Engineer: The target is an HTH arsR-type domain-containing protein from Actinomycetota.

Target sequence: MAPDVFTVVAEPQRRRILERLRDGHASVGELVDQLALPQPTVSKHLRVLRQAGFVTCRTAAQQRIYSLHREPFDEFEQWLQPYRRLWTHHLDALERHLDSKEASS

Starting binder sequence: SRERIREQRRIVRRLHPVLDRLVEAVLNYLFLRPGGRFSLAVFKRGLDEFIELRRRLAADPGIPERILRDLQGIIEFFAEFYRIVS

Folding the sequences together gives this model.
Amino acid sequence: MAPDVFTVVAEPQRRRILERLRDGHASVGELVDQLALPQPTVSKHLRVLRQAGFVTCRTAAQQRIYSLHREPFDEFEQWLQPYRRLWTHHLDALERHLDSKEASS
Amino acid sequence: SRERIREQRRIVRRLHPVLDRLVEAVLNYLFLRPGGRFSLAVFKRGLDEFIELRRRLAADPGIPERILRDLQGIIEFFAEFYRIVS
């Protein structure tokens, strides 16, 4: 899960698309114009992003409108929080142990 | 000695905010937060600091090996992130 998220968002052109969609939905044409990327490039990245679950697509007025789907990002944060808590717990325990050693010395 | 124990306590207390900043940097990078800025150089400096703090703790035989392994696992996670995004 974590490596997949890193890999998907690390590609620079895909990241630019995601950053634009963070600010609101867009058609392929809007992404092409606003990001100055070739349409085949935009379409390829949107396919990757959709298949990975990072964007959703709906049809309105004969245009495909893409929106950011935040679920994979939320899943990564949920996956990370137990590790963050565990890491903090171990540091706190070590700190208490060292406090005890200083008090008894 | 009391001075050695105080130094270990300073190192552990410093590890907390460095870890927090590394986690927040990864989250800011992934969540594409408006106004949030990810600096690869700032991230690398934080990772290098975490590595150095672990090295200093590892020089003391009184630190449990389990803790040193956990810290190394943390380093490997953030080093892999750095490798992927750099």
């Amino acid at each position: 899960m974590a490596p997949d998220v890193f890999t998907v968002v690390a590609e620079p052109q895909r990241r630019r698309i995601l950053e634009r969609l963070r600010d609101g939905h867009a058609s392929v044409g809007e992404l092409v114009d606003q990001l100055a990327l070739p349409q085949p490039t935009v379409s390829k990245h949107l396919r990757v992003l959709r298949q990975a679950g990072f964007v959703t697509c709906r049809t309105a007025a004969q245009q495909r409108i893409y929106s950011l789907h935040r679920e994979p990002f939320d899943e990564f944060e949920q996956w990370l929080q137990p590790y963050r808590r565990l890491w903090t717990h171990h540091l706190d325990a070590l700190e208490r142990h060292l406090d005890s050693k200083e008090a008894s010395s | 000695s009391r001075e050695r124990i105080r130094e270990q306590r300073r190192i552990v207390r410093r590890l907390h905010p460095v870890l927090d900043r590394l986690v927040e940097a990864v989250l800011n990078y992934l969540f594409l937060r408006p106004g949030g800025r990810f600096s690869l150089a700032v991230f690398k400096r934080g990772l290098d600091e975490f590595i150095e703090l672990r090295r200093r703790l590892a020089a003391d035989p009184g630190i449990p090996e389990r803790i040193l392994r956990d810290l190394q696992g943390i380093i490997e996670f953030f080093a892999e992130f750095y490798r992927i995004v750099s």

Analyst: However plausible, the structures and binding effects here are computed, not measured.

Engineer: Does the p.Arg9Phe + p.Phe31Tyr + p.Pro64Ile + p.Phe81Trp candidate retain less affinity for the target than the starting binder?

Analyst: Yes, it is predicted to retain far less, so the start remains the incumbent. Originally, binder Arg9 forms salt bridges with target Asp99 and Glu102, binder Phe31 rests on target Phe73 and Glu77, binder Pro64 grazes target Leu94, and binder Phe81 meets target Phe6. The candidate has no reliable bound arrangement, and no single swap can be blamed.

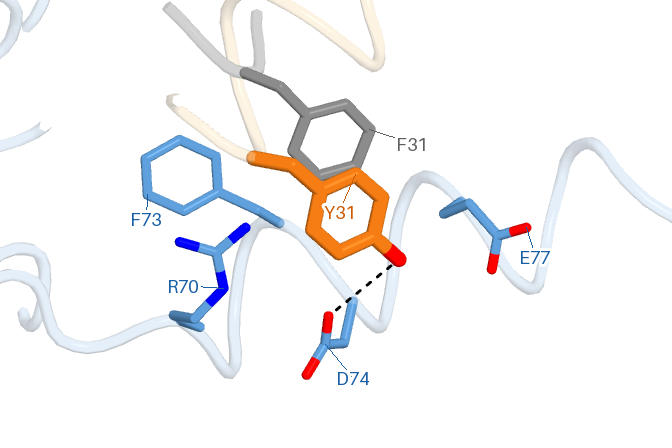
The p.Phe31Tyr swap, with the old side chain gray, the new one orange, and target Arg70, Phe73, Asp74 and Glu77 blue. These views use one predicted model apiece and draw its polar contacts as dashes; only those that persist from model to model count as bonds in the text.

Engineer: Is p.Phe31Ala deleterious to binding of the target?

Analyst: No; it is predicted to be advantageous, and this becomes the incumbent. At the end of the binder's first helix, alanine gives up the ring's packing but keeps the backbone hydrogen bond to target Arg70. Binder Leu32 and Arg33 gain backbone hydrogen bonds to target Arg70 and Arg22, respectively. Removing bulk may let that loop settle closer.

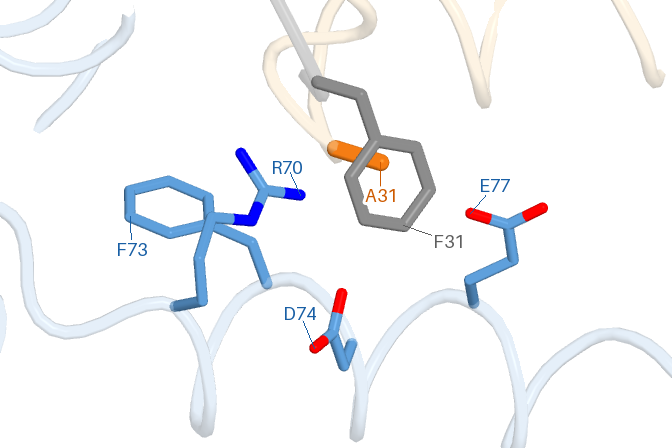
The p.Phe31Ala swap beside target Arg70, Phe73, Asp74 and Glu77.

Engineer: I'm deciding whether to order p.Ile84Val. Does it bind better or worse than the incumbent?

Analyst: Neither, predicted binding is about the same, so isoleucine stays. Either side chain at this position in the binder's third helix lies against target Phe6, suggesting that isoleucine's extra carbon adds little.

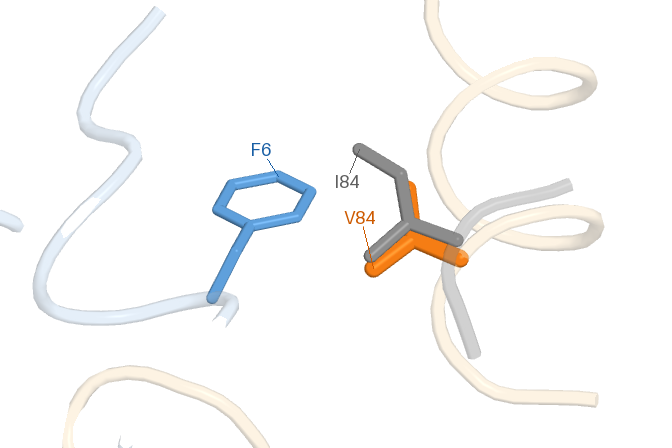
The p.Ile84Val swap beside target Phe6.

Engineer: Does p.Phe77Leu retain less affinity than the incumbent?

Analyst: Yes, its computed affinity is far lower, and it is dropped. Binder Phe77, in the third helix, nestles against target Trp79, Leu80 and Trp87. With leucine, the binder cannot be placed reliably. Leucine is hydrophobic too, so this patch probably needs the ring's size and flat face.

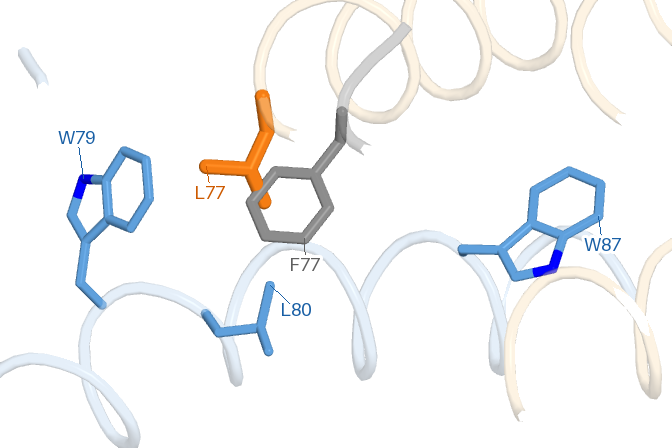
The p.Phe77Leu swap with target Trp79, Leu80 and Trp87.

Engineer: Is p.His16Met deleterious to binding?

Analyst: No, it is modelled as neutral, and the incumbent stands. Binder His16, midway along the first helix, contacts target Leu91 and hydrogen-bonds to target Asp92. Methionine loses that bond but lies against target Leu91 and Glu95, so packing seems able to do the job here.

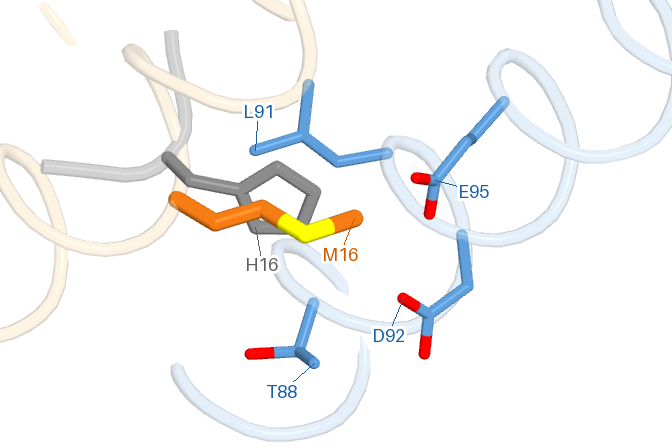
The p.His16Met swap with target Thr88, Leu91, Asp92 and Glu95.

Engineer: I'm considering ordering p.Val26Trp. Does it bind better or worse than the incumbent?

Analyst: Worse; predicted binding drops, so valine stays. Binder Val26, in the first helix, touches target Phe76, while tryptophan also reaches target Phe6, Trp79 and Leu80. The added contacts don't explain the decline, though such a large ring may crowd the site.

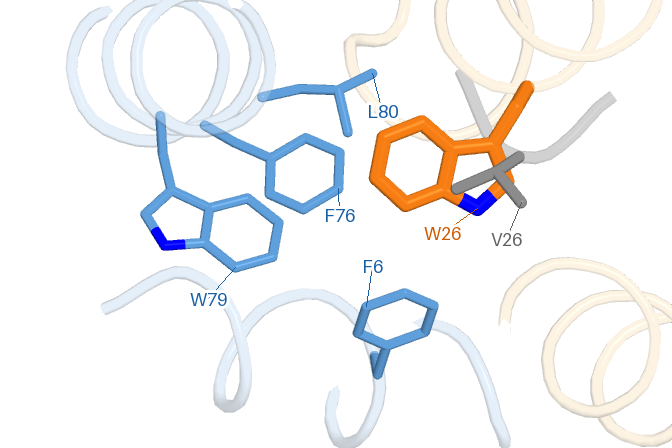
The p.Val26Trp swap among target Phe6, Phe76, Trp79 and Leu80.

Engineer: Does p.Ile84Trp retain less affinity than the incumbent?

Analyst: No, it is expected to retain about the same, and it isn't adopted. Tryptophan keeps isoleucine's contact with target Phe6 and extends to target Thr7. Since valine is also neutral, hydrophobic size appears to matter little near this end of the binder.

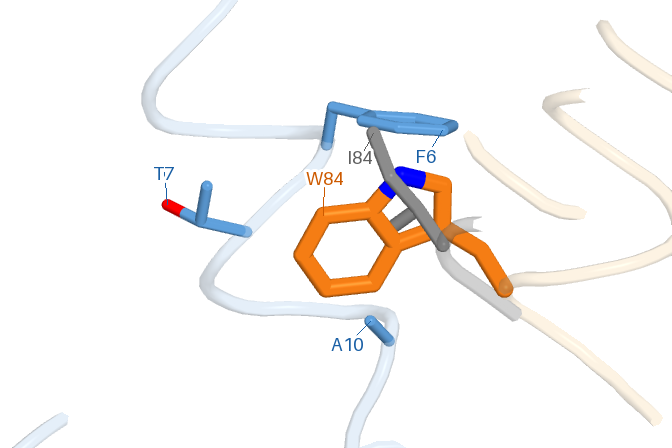
The p.Ile84Trp swap near target Phe6, Thr7 and Ala10.

Engineer: Is p.His16Ser deleterious to binding?

Analyst: Yes, it is predicted to be severely deleterious, so histidine stays. Serine only brushes target Leu91 and makes no hydrogen bond to target Asp92. Methionine lacks that bond without penalty, so the likelier problem is that serine is too short to cover the target's leucine.

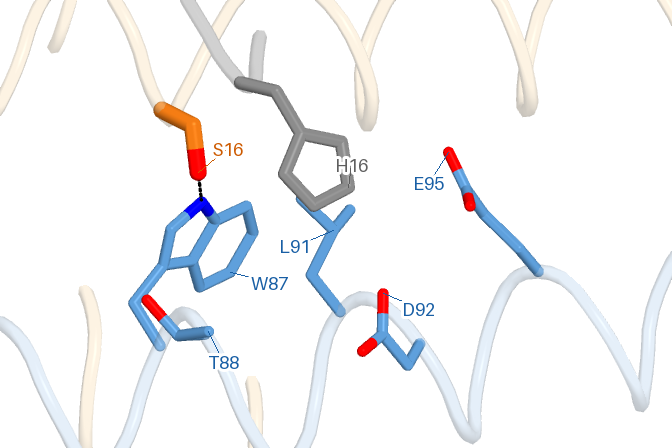
The p.His16Ser swap with target Trp87, Thr88, Leu91, Asp92 and Glu95.

Engineer: Before I order p.Phe77Lys, does it bind better or worse than the incumbent?

Analyst: Much worse; modelled binding drops steeply, and phenylalanine is kept. Lysine touches target Trp79 and Tyr83 but abandons target Leu80 and Trp87. Contacts along the first helix shift too, with binder Arg13 losing its salt bridge to target Glu95. Like leucine, lysine apparently cannot stand in for the ring, and a charge in this greasy patch may cost extra.

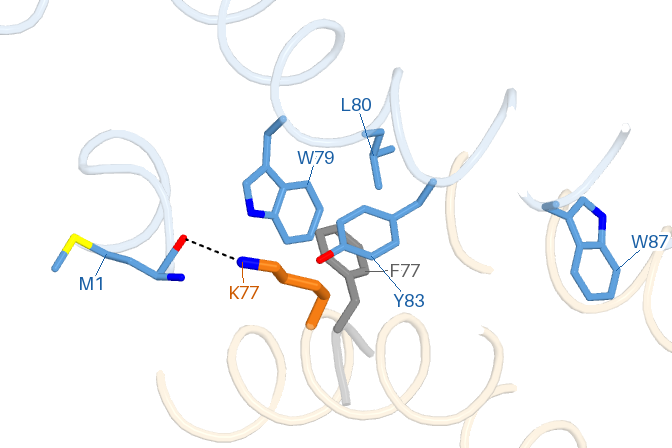
The p.Phe77Lys swap among target Trp79, Leu80, Tyr83 and Trp87.

Engineer: Does p.Ile67Phe retain less affinity than the incumbent?

Analyst: No, it is predicted to hold more, and it joins p.Phe31Ala in the incumbent. Early in the binder's third helix, isoleucine meets target Leu94, whereas phenylalanine spans target Ala93, Leu94 and His97. In the adjoining loop, binder Pro64 now rests on target His97, and binder Gly62 gains a backbone hydrogen bond to target Lys101. The broader ring probably covers this stretch of target helix more fully.

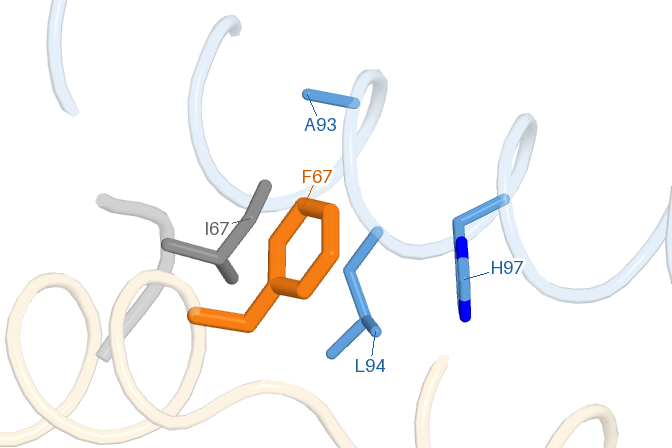
The p.Ile67Phe swap beside target Ala93, Leu94 and His97.

Engineer: Is p.Arg9Lys + p.Tyr29Ala + p.Leu30Ala + p.Ile84Arg deleterious to binding?

Analyst: No; the set is computed to be advantageous, and all of it enters the incumbent. Binder Lys9 preserves the salt bridges to target Asp99 and Glu102. Late in the first helix, binder Ala29 gives up tyrosine's contacts with target Ala10 and Arg15, while binder Ala30 loses target Val9 but still meets target Phe6 and Phe76. Binder Arg84 stays against target Phe6 and adds hydrogen bonds to target Thr7 and the backbone of target Pro3.

In the loop, binder Gly36 gains a backbone hydrogen bond to target Arg22, and binder Arg37 pairs with target Glu19. Reduced bulk and new polar contacts may both help, but no swap can be credited separately.

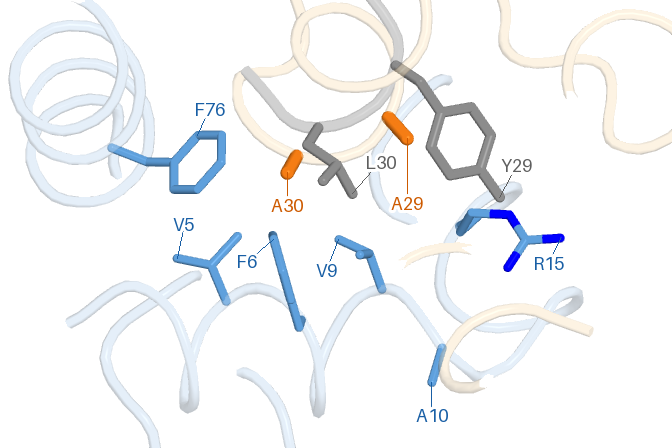
The p.Leu30Ala + p.Tyr29Ala swaps with target Val5, Phe6, Val9, Ala10, Arg15 and Phe76.

Engineer: I'm deciding whether to order p.Lys9Phe. Does it bind better or worse than the incumbent?

Analyst: Worse; expected binding drops, so lysine stays. Phenylalanine lies against target Glu95, Leu98 and Asp99 but cannot replace lysine's salt bridges. Nearby, binder Arg6 loses its pairing with target Glu102, and binder Ile5 leaves target Lys101. This acidic patch seems to prefer the positive charge of lysine or arginine.

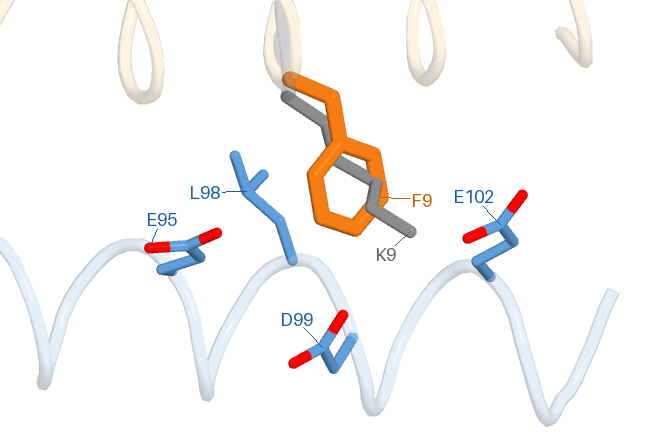
The p.Lys9Phe swap facing target Glu95, Leu98, Asp99 and Glu102.

Engineer: Does p.Pro34Gln retain less affinity than the incumbent?

Analyst: No, its predicted affinity is about the same, and proline stays. Binder Pro34, in the loop after the first helix, only skims target Arg22, and glutamine makes similarly faint contact with target Arg22 and Asp23. Binder Arg37 loses its salt bridge to target Glu19 at no evident cost.

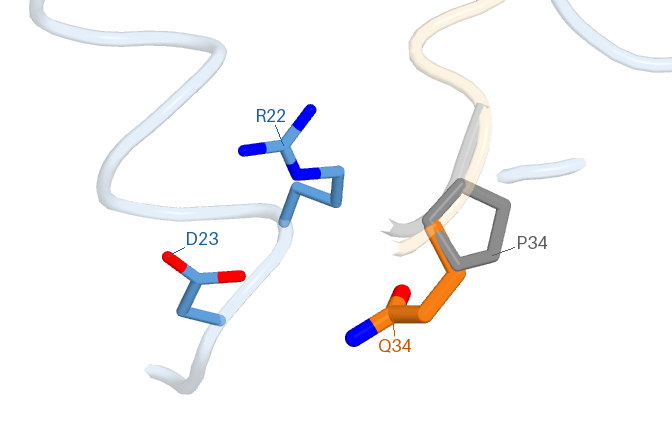
The p.Pro34Gln swap near target Arg22 and Asp23.

Engineer: Is p.Phe38His + p.Leu57Trp + p.Asp70Thr + p.Phe78Ile deleterious to binding?

Analyst: Yes, it is modelled as strongly deleterious, and the incumbent stands. In the loop, binder His38 loses phenylalanine's packing against target Arg15, and in the third helix binder Ile78 no longer reaches target Trp87. Binder Thr70 keeps aspartate's hydrogen bond and packing with target His90, while binder Trp57 makes firmer contact with target Leu94. The lost phenylalanine contacts may matter, but this candidate cannot separate the causes.

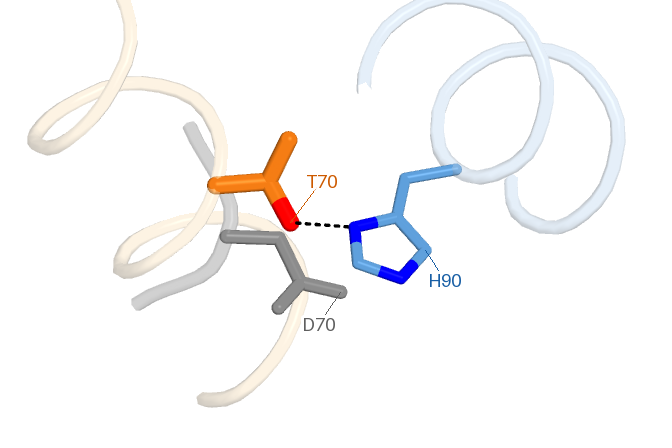
The p.Asp70Thr swap beside target His90.

Engineer: If I order p.Leu57Trp alone, does it bind better or worse than the incumbent?

Analyst: Worse; predicted binding drops, so leucine stays. In the binder's second helix, tryptophan turns a glancing contact with target Leu94 into real packing. However, binder Ala30 loses target Phe6, and binder Leu32 loses target Leu18 and Leu68, so the bulk may shift how the binder sits. The drop is smaller than for the combined candidate, suggesting that its other swaps add harm.

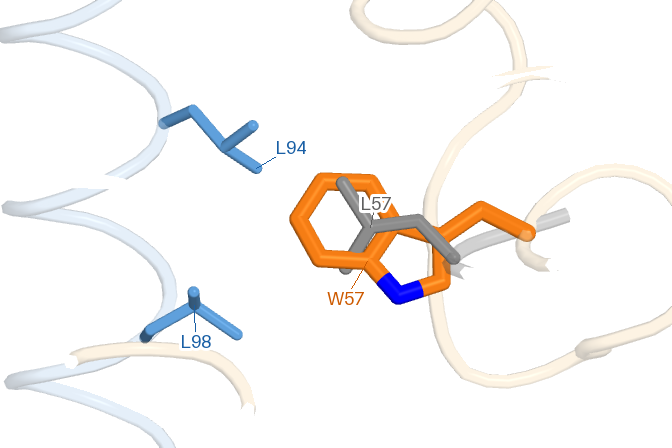
The p.Leu57Trp swap near target Leu94 and Leu98.

Engineer: Does p.Ile63Thr retain less affinity than the incumbent?

Analyst: No, it is computed to retain about the same, and isoleucine stays. Binder Ile63, in the loop before the third helix, leans on target Leu94, while threonine has no lasting target contact. The contact looks dispensable, perhaps because binder Val12 and Phe67 also cover that leucine.

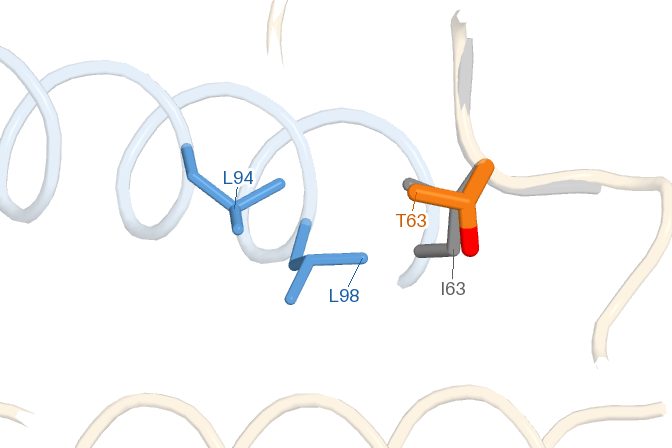
The p.Ile63Thr swap near target Leu94 and Leu98.

Engineer: Is p.Phe81Trp deleterious to binding?

Analyst: Yes, it is predicted to be deleterious and is left out. Binder Phe81, in the third helix, sits against target Phe6. Tryptophan keeps that contact and adds target Val9, but binder Ala30 loses target Phe6 and binder Arg37 loses target Glu19. The larger ring may disturb the neighbouring fit.

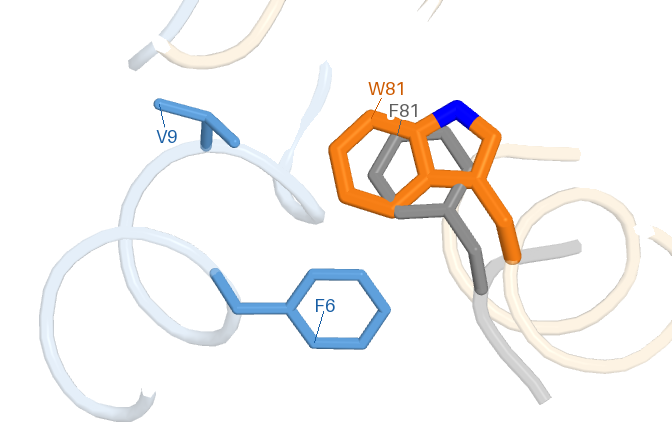
The p.Phe81Trp swap beside target Phe6 and Val9.

Engineer: Which candidate is best overall?

Analyst: The one carrying p.Arg9Lys + p.Tyr29Ala + p.Leu30Ala + p.Phe31Ala + p.Ile67Phe + p.Ile84Arg. It is predicted to bind far better than the start, with a confidently modelled interface.

Final sequence: SRERIREQKRIVRRLHPVLDRLVEAVLNAAALRPGGRFSLAVFKRGLDEFIELRRRLAADPGIPERFLRDLQGIIEFFAEFYRRVS

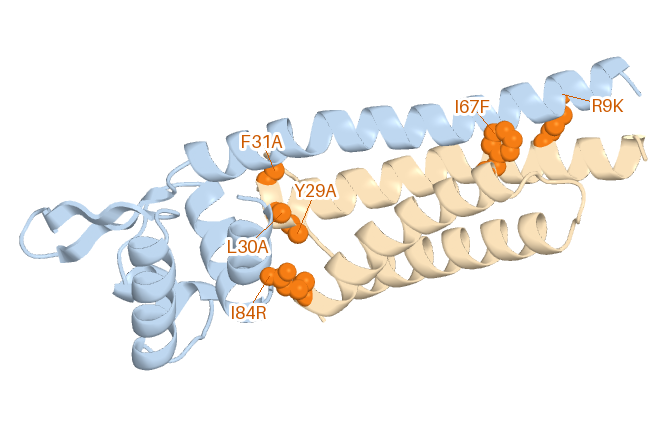
The whole final complex, with the target pale blue, the binder pale orange, and side chains that differ from the start as orange spheres.

Engineer: What does this target want from a binder?

Analyst: The predictions favor phenylalanine at binder position 77, against target Trp79, Leu80 and Trp87, and at binder position 67, across target Ala93, Leu94 and His97. Binder Phe78 and Phe81 extend that aromatic face over target Trp87 and Phe6. In the binder's first helix, they favor a positive charge at position 9, facing target Asp99 and Glu102, and a side chain at 16 long enough to reach target Leu91, such as histidine or methionine.

They also favor alanine at binder position 31, where the following loop makes backbone hydrogen bonds to target Arg70 and Arg22. Binder Ala29, Ala30 and Arg84 are supported only as part of a group, while binder positions 34, 63 and 84 tolerate the alternatives tried.

They argue against leucine or lysine at binder position 77, serine at 16, phenylalanine at 9, and tryptophan at 26, 57 or 81, where the bigger ring touches more of the target yet lowers predicted binding.